# Side-chain recognition between a minibinder and a DUF3168 protein

The target is a DUF3168 domain-containing protein from Elizabethkingia.

Target sequence: MNSQQLNSVTYKILNKSSELVTTLGGSIYKGNFRPTDSLKDDICVNVLALTDRSPQIGIANINIYVADQKQTIYGKENNVPNYSRLSQLSDLVEKALNDGLTDPEFENIGFSILENRDFQNEGNTRPEHYQNIRVQYIIT

Starting minibinder: EVARLEREKARVFRLYSEAVDRTLDYNERKAAEAGDPSDATHQYFKENDPRGRALDAEKMALLDELLAVHDRLERARRRARRRQ

Every structure and binding effect described here is computed rather than measured.

The first step makes two edits in helix 3 of the starting design, which serves as the reference until a variant surpasses it. Were the binder to take on K59H and L66F, the predicted result would be a loss of binding. In the reference, binder Lys59 hydrogen-bonds to target Tyr11, and binder Leu66 rests against target Thr22. Histidine may be too short to keep the bond, and phenylalanine too bulky to replace the leucine. The variant cannot be placed reliably on the target, however, and this step does not separate the two effects. Both edits are dropped.

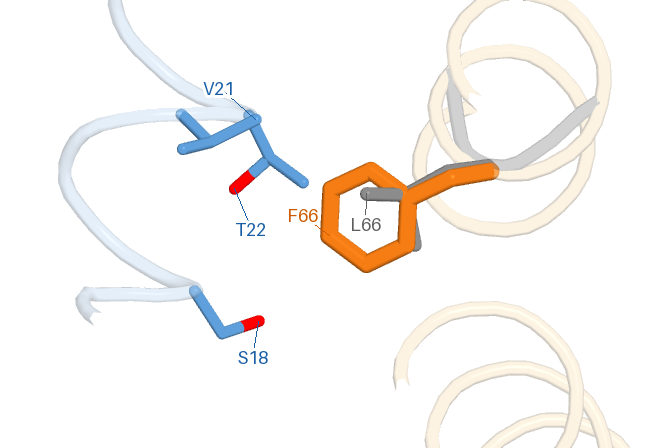
L66F near target Ser18, Val21 and Thr22, with the variant overlaid on the earlier pose, the old side chain in gray, the new one in orange and target residues in blue. In every panel, a dashed line is a polar contact in that particular model; a bond that most other predictions lack is treated as absent in the text.

With D21L in place in helix 1, predicted binding falls. Binder Asp21 forms a salt bridge with target Lys12, whereas the leucine variant has no well-defined position on the target. Leucine is roughly similar in shape but uncharged, so the likely cost is leaving the lysine without its partner. Asp21 stays.

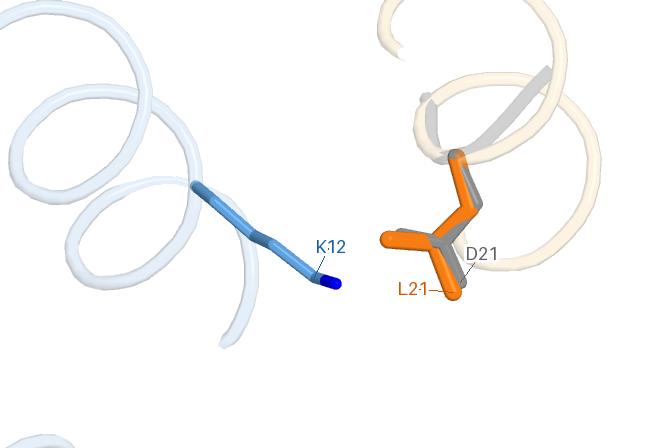
D21L beside target Lys12, with the variant overlaid on the earlier pose.

Carrying H70N in helix 3, the design is predicted to be a stronger binder than the reference. Both the old histidine and the new asparagine lie against target Thr22, so the contacts do not explain the gain. A compact amide may simply sit more comfortably than a ring beside the small, partly polar threonine. H70N is carried forward in the new reference.

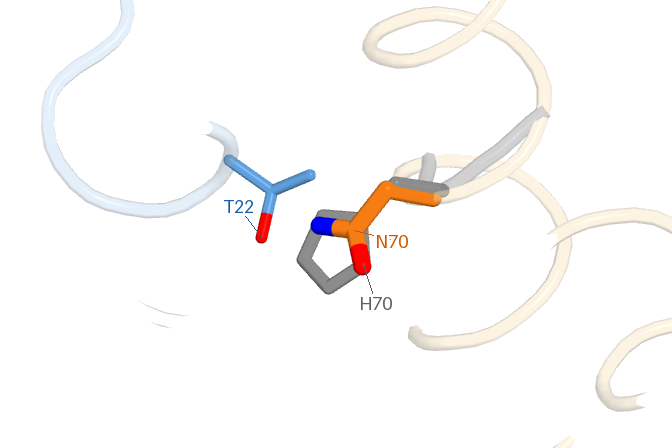
H70N beside target Thr22.

The next step pairs V20H in helix 1 with H42L in helix 2, and the predicted outcome is a large loss of affinity. Beforehand, binder Val20 touches target Asn15, while binder His42 lies against target Gln4 and hydrogen-bonds to it. Afterwards, no dependable complex emerges. One edit puts a larger, polar ring in place of a small hydrophobic group, and the other removes a side chain's ability to form hydrogen bonds. Either could be responsible, and neither is kept.

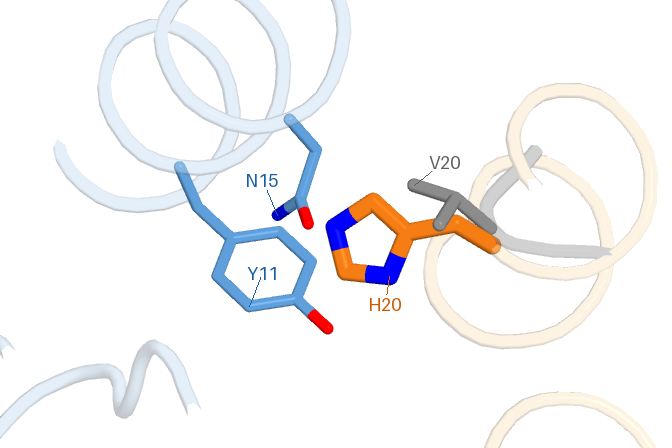
V20H near target Tyr11 and Asn15, with the variant overlaid on the earlier pose.

For D21W in helix 1, the computed verdict is much worse binding. The aspartate's salt bridge to target Lys12 is unavailable to tryptophan, and the variant's placement is uncertain. Leucine and tryptophan both remove the negative charge, which suggests a shared cause, and the bulk of the indole ring may add a further penalty. The reference is unchanged.

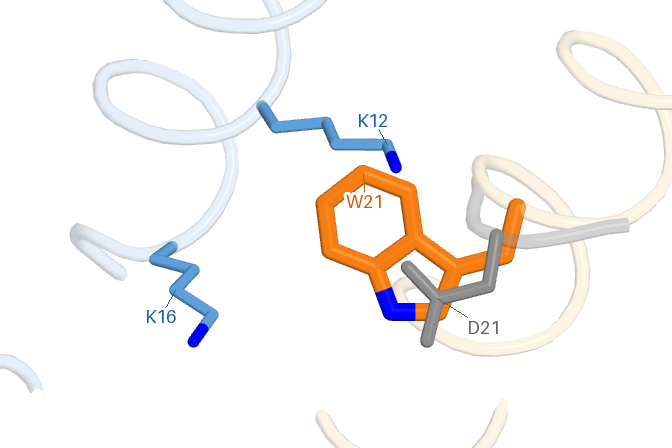
D21W near target Lys12 and Lys16.

Were the binder to adopt Y16I in helix 1, the expected result would be a large loss of binding. Binder Tyr16 does two jobs, hydrogen-bonding to target Asn15 and leaning on target Val21. Isoleucine remains hydrophobic but has neither the reach of the ring nor its hydroxyl, which plausibly explains why no clear binding arrangement is found. The tyrosine is retained.

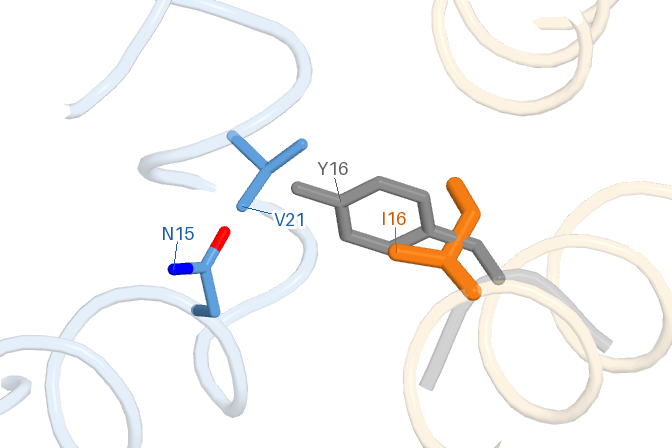
Y16I near target Asn15 and Val21, with the variant overlaid on the earlier pose.

With L66F alone in place in helix 3, modelled binding falls sharply. The leucine's contact with target Thr22 gives way to a complex too uncertain to interpret. This step shows that the edit is unfavorable without K59H, perhaps because a broad, rigid ring fits poorly where a branched aliphatic chain sat. It does not reveal what K59H would do by itself. Leu66 stays.

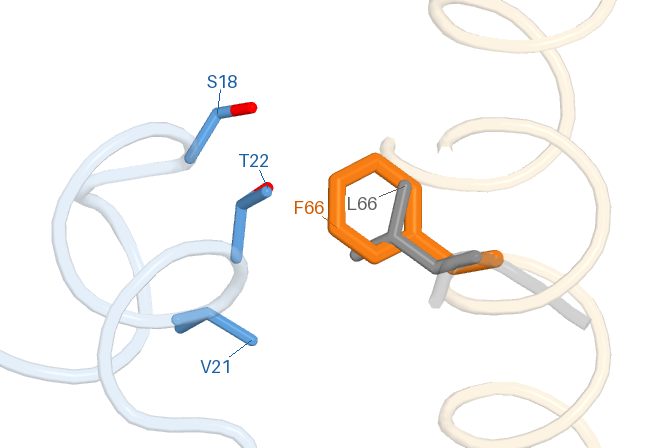
L66F near target Ser18, Val21 and Thr22.

Carrying F13Y in helix 1, the binder is expected to be weaker than the reference. Binder Phe13 lies across target Lys16, Ser17 and Ser18, while the variant has no trustworthy placement. Those polar neighbors might seem to invite a hydroxyl, but a hydroxyl needs room and a well-aligned partner to repay the cost of shedding water. It may find neither here, and the edit is set aside.

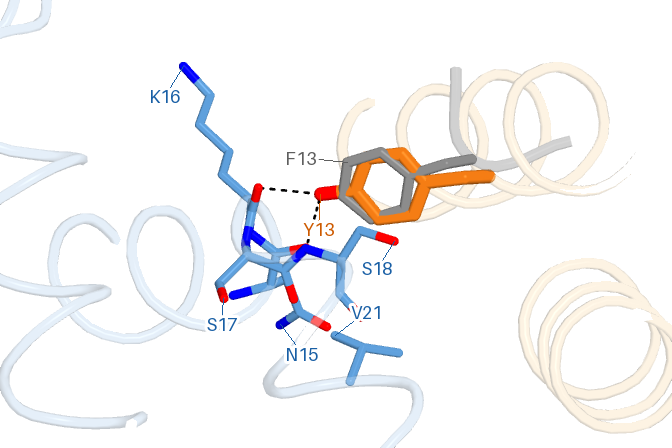
F13Y among target Asn15, Lys16, Ser17, Ser18 and Val21.

For A40F in helix 2, the predicted outcome is essentially no change in affinity. Binder Ala40 only grazes target Phe33, and the phenylalanine that replaces it merely brushes target Gln4 and Phe33. Neighboring aromatic rings gain little unless they meet closely, and these apparently do not. The reference keeps its alanine.

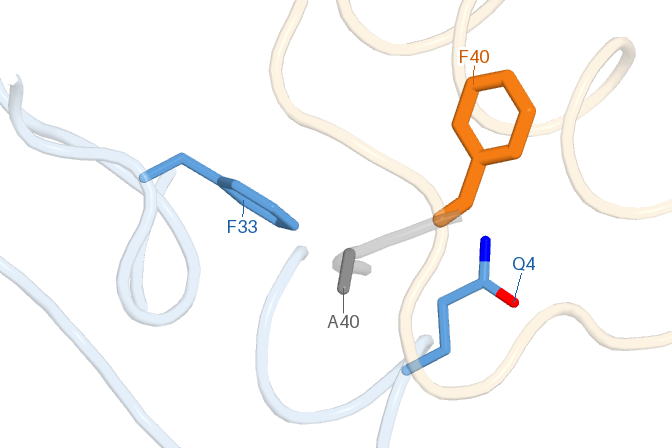
A40F near target Gln4 and Phe33.

On L24Y in helix 1 together with Q43M in helix 2, the computed verdict is greatly weakened binding. Binder Leu24 nestles among target Ser8, Tyr11 and Lys12, which lie along one face of a helix, and binder Gln43 rests on target Phe33. The variant yields no reliable contacts to compare. Tyrosine could crowd the leucine's site, and methionine gives up a polar amide, but the loss cannot be assigned to either alone. Both are discarded.

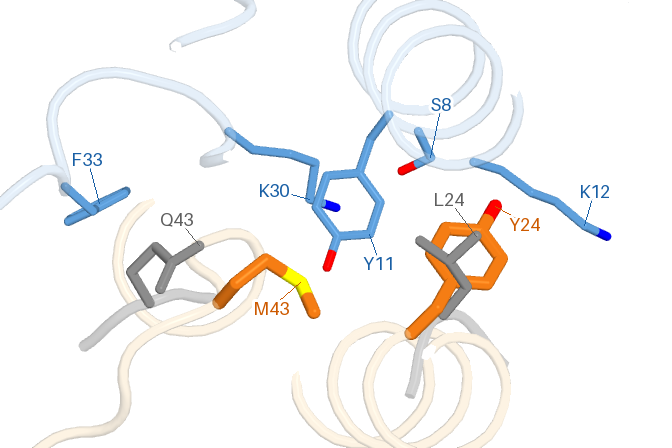
L24Y and Q43M with target Ser8, Tyr11, Lys12, Lys30 and Phe33.

Were the binder to take on L66M in helix 3, the modelled result would be weaker binding. Methionine keeps the leucine's contact with target Thr22 and also reaches target Val21, so a wider reach does not ensure a better design. A flexible chain may cost more to hold in place. Taken with the phenylalanine result, this suggests that the site prefers leucine's compact, branched shape, and leucine remains.

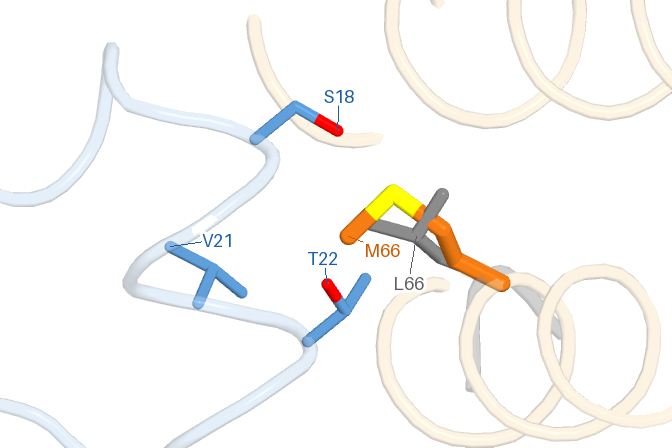
L66M near target Ser18, Val21 and Thr22.

With V20L in place in helix 1, predicted binding drops steeply. Binder Val20 sits against target Asn15, and with leucine there the binder finds no convincing position. The edit adds just one carbon and moves the branch point outward. A tight space is a reasonable inference, and it also fits the earlier loss with the pair of edits that included V20H. Valine is kept.

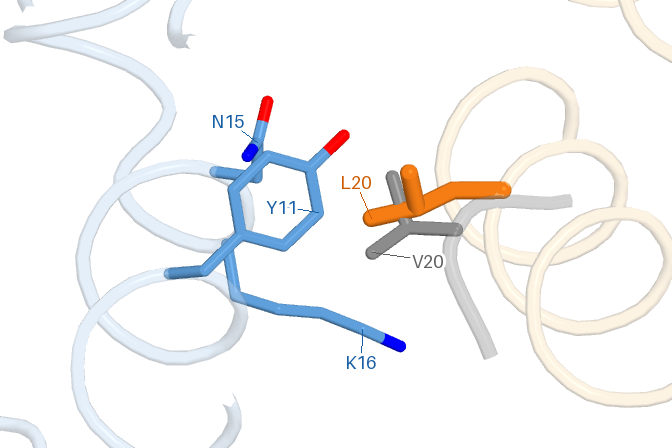
V20L near target Tyr11, Asn15 and Lys16.

Carrying Y44W in helix 2, the design is predicted to bind far more strongly than the reference. Neither the tyrosine nor the tryptophan makes a persistent contact with the target. The difference appears elsewhere, in a new salt bridge between binder Glu28 and target Lys30. The larger ring may adjust the binder's internal packing so that these charges meet, although the contacts do not establish such a mechanism. Y44W joins H70N in the reference.

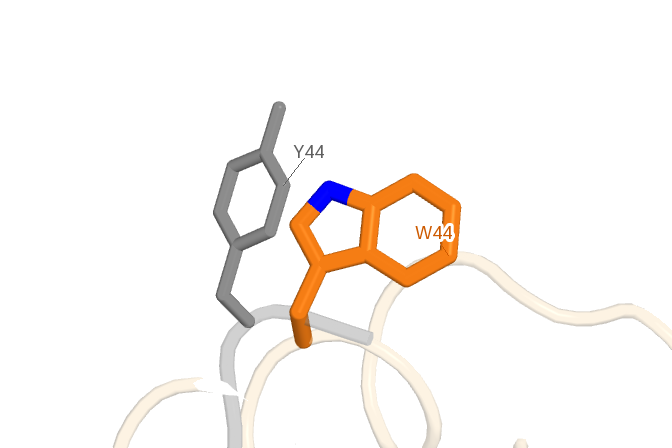
Y44W, with no target residue close enough to be drawn.

For H42Q and Q43N, made together in helix 2, the predicted outcome is a gain of affinity. In the current reference, binder His42 only skims target Lys30, whereas the new glutamine hydrogen-bonds to it. Binder Asn43 preserves its predecessor's contact with target Phe33. Elsewhere, binder Val20 gains a contact with target Tyr11 and binder Ala40 settles against target Phe33, while binder Asp21 loses a salt bridge with target Lys16. A flexible amide is well suited to accepting a hydrogen bond from lysine, but the gain belongs to the pair, since neither edit is tested alone. Both enter the reference.

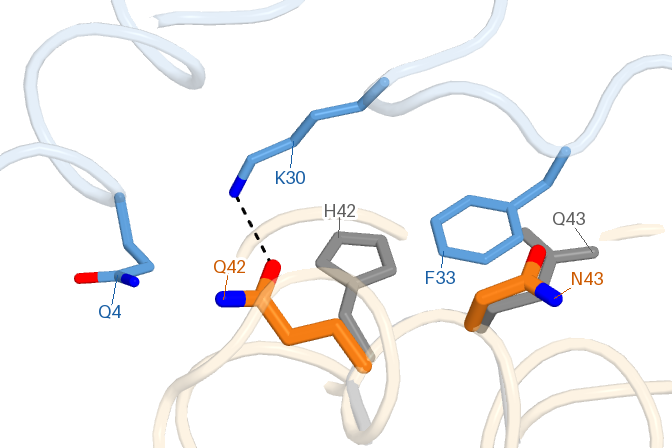
H42Q and Q43N with target Gln4, Lys30 and Phe33.

The computed verdict on D39Y, also in helix 2, is much poorer binding. Binder Asp39 hydrogen-bonds to target Asn7 and lies against target Lys30, with which it forms a salt bridge. Tyrosine keeps no lasting contact with the target, and the binder shifts position. Target Lys30 also loses its contact with binder Leu24 and its salt bridge with binder Glu28, and binder Ala40 parts from target Phe33. The short carboxylate thus appears to anchor a wider network, and it is retained.

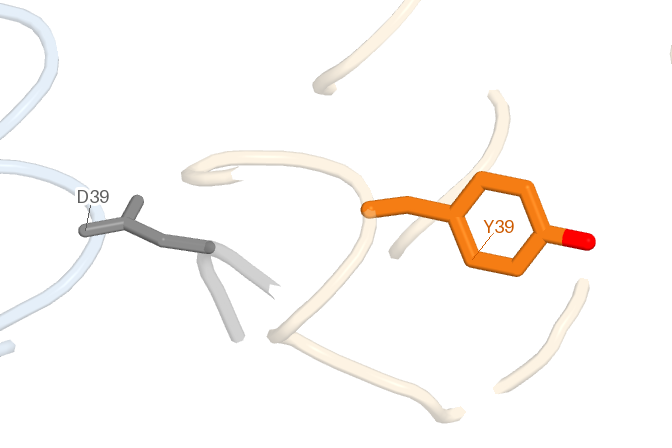
D39Y, with the old binder overlaid on the new pose and no target residue close enough to be drawn.

Were the binder to acquire K9H and Y16I in helix 1, the expected result would be a large loss of binding. Binder Lys9 has only glancing contact with target Ser18 and Thr22, while binder Tyr16 still hydrogen-bonds to target Asn15 and rests on target Val21. The variant cannot be positioned with any certainty. Because Y16I alone was strongly unfavorable in an earlier reference, it could account for this loss, and the effect of K9H remains unknown. Neither edit is adopted.

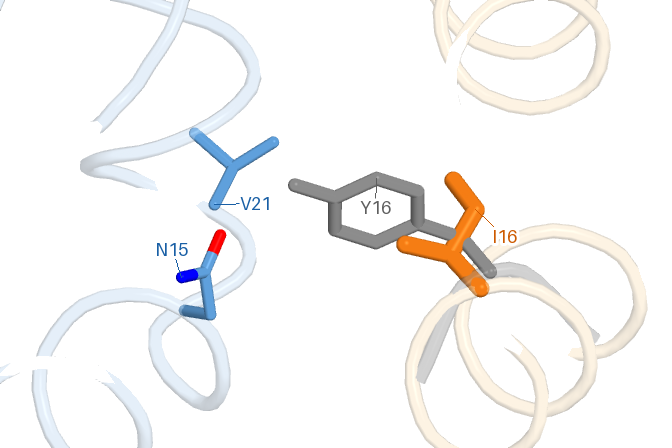
Y16I near target Asn15 and Val21, with the variant superimposed on the earlier pose.

The best design overall carries H42Q, Q43N, Y44W and H70N. It is predicted to bind far better than the starting design, and its interface is modelled with confidence.

Final sequence: EVARLEREKARVFRLYSEAVDRTLDYNERKAAEAGDPSDATQNWFKENDPRGRALDAEKMALLDELLAVNDRLERARRRARRRQ

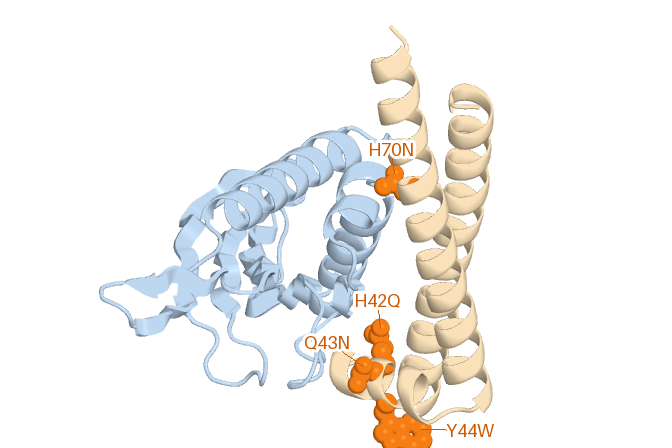
The whole final complex, with the target in pale blue, the binder in pale orange and the side chains that differ from the start as orange spheres.

Against this target, the predictions favor a closely fitted row of aromatic and aliphatic side chains on binder helix 1. Binder Phe13 covers target Lys16 to Ser18 and Val21, and binder Tyr16 offers a ring to target Val21 and a hydrogen bond to target Asn15. The binder's compact Val20 meets target Tyr11 and Asn15, and its Leu24 fits among target Ser8, Tyr11, Lys12 and Lys30. On binder helix 3, the favored arrangement places Leu66, Leu67 and the small amide of Asn70 around target Thr22.

Around target Lys30, the predictions favor acids and amides. Binder Glu28 and Asp39 form salt bridges with this lysine and hydrogen-bond to target Ser8 and Asn7, respectively, while binder Gln42 adds a hydrogen bond to the lysine. Nearby, binder Ala40 and Asn43 lie against target Phe33. Tryptophan is preferred to tyrosine at binder position 44, apparently for an indirect reason.

The predictions argue against enlarging binder Phe13 or Val20, trading binder Tyr16 for isoleucine, or replacing binder Leu66 with phenylalanine or methionine. They also disfavor hydrophobic or aromatic replacements for binder Asp39 and Asp21, although the latter is not among the final interface contacts. Above all, they favor preserving the fit of the hydrophobic side chains while giving target Lys30 well-placed polar partners.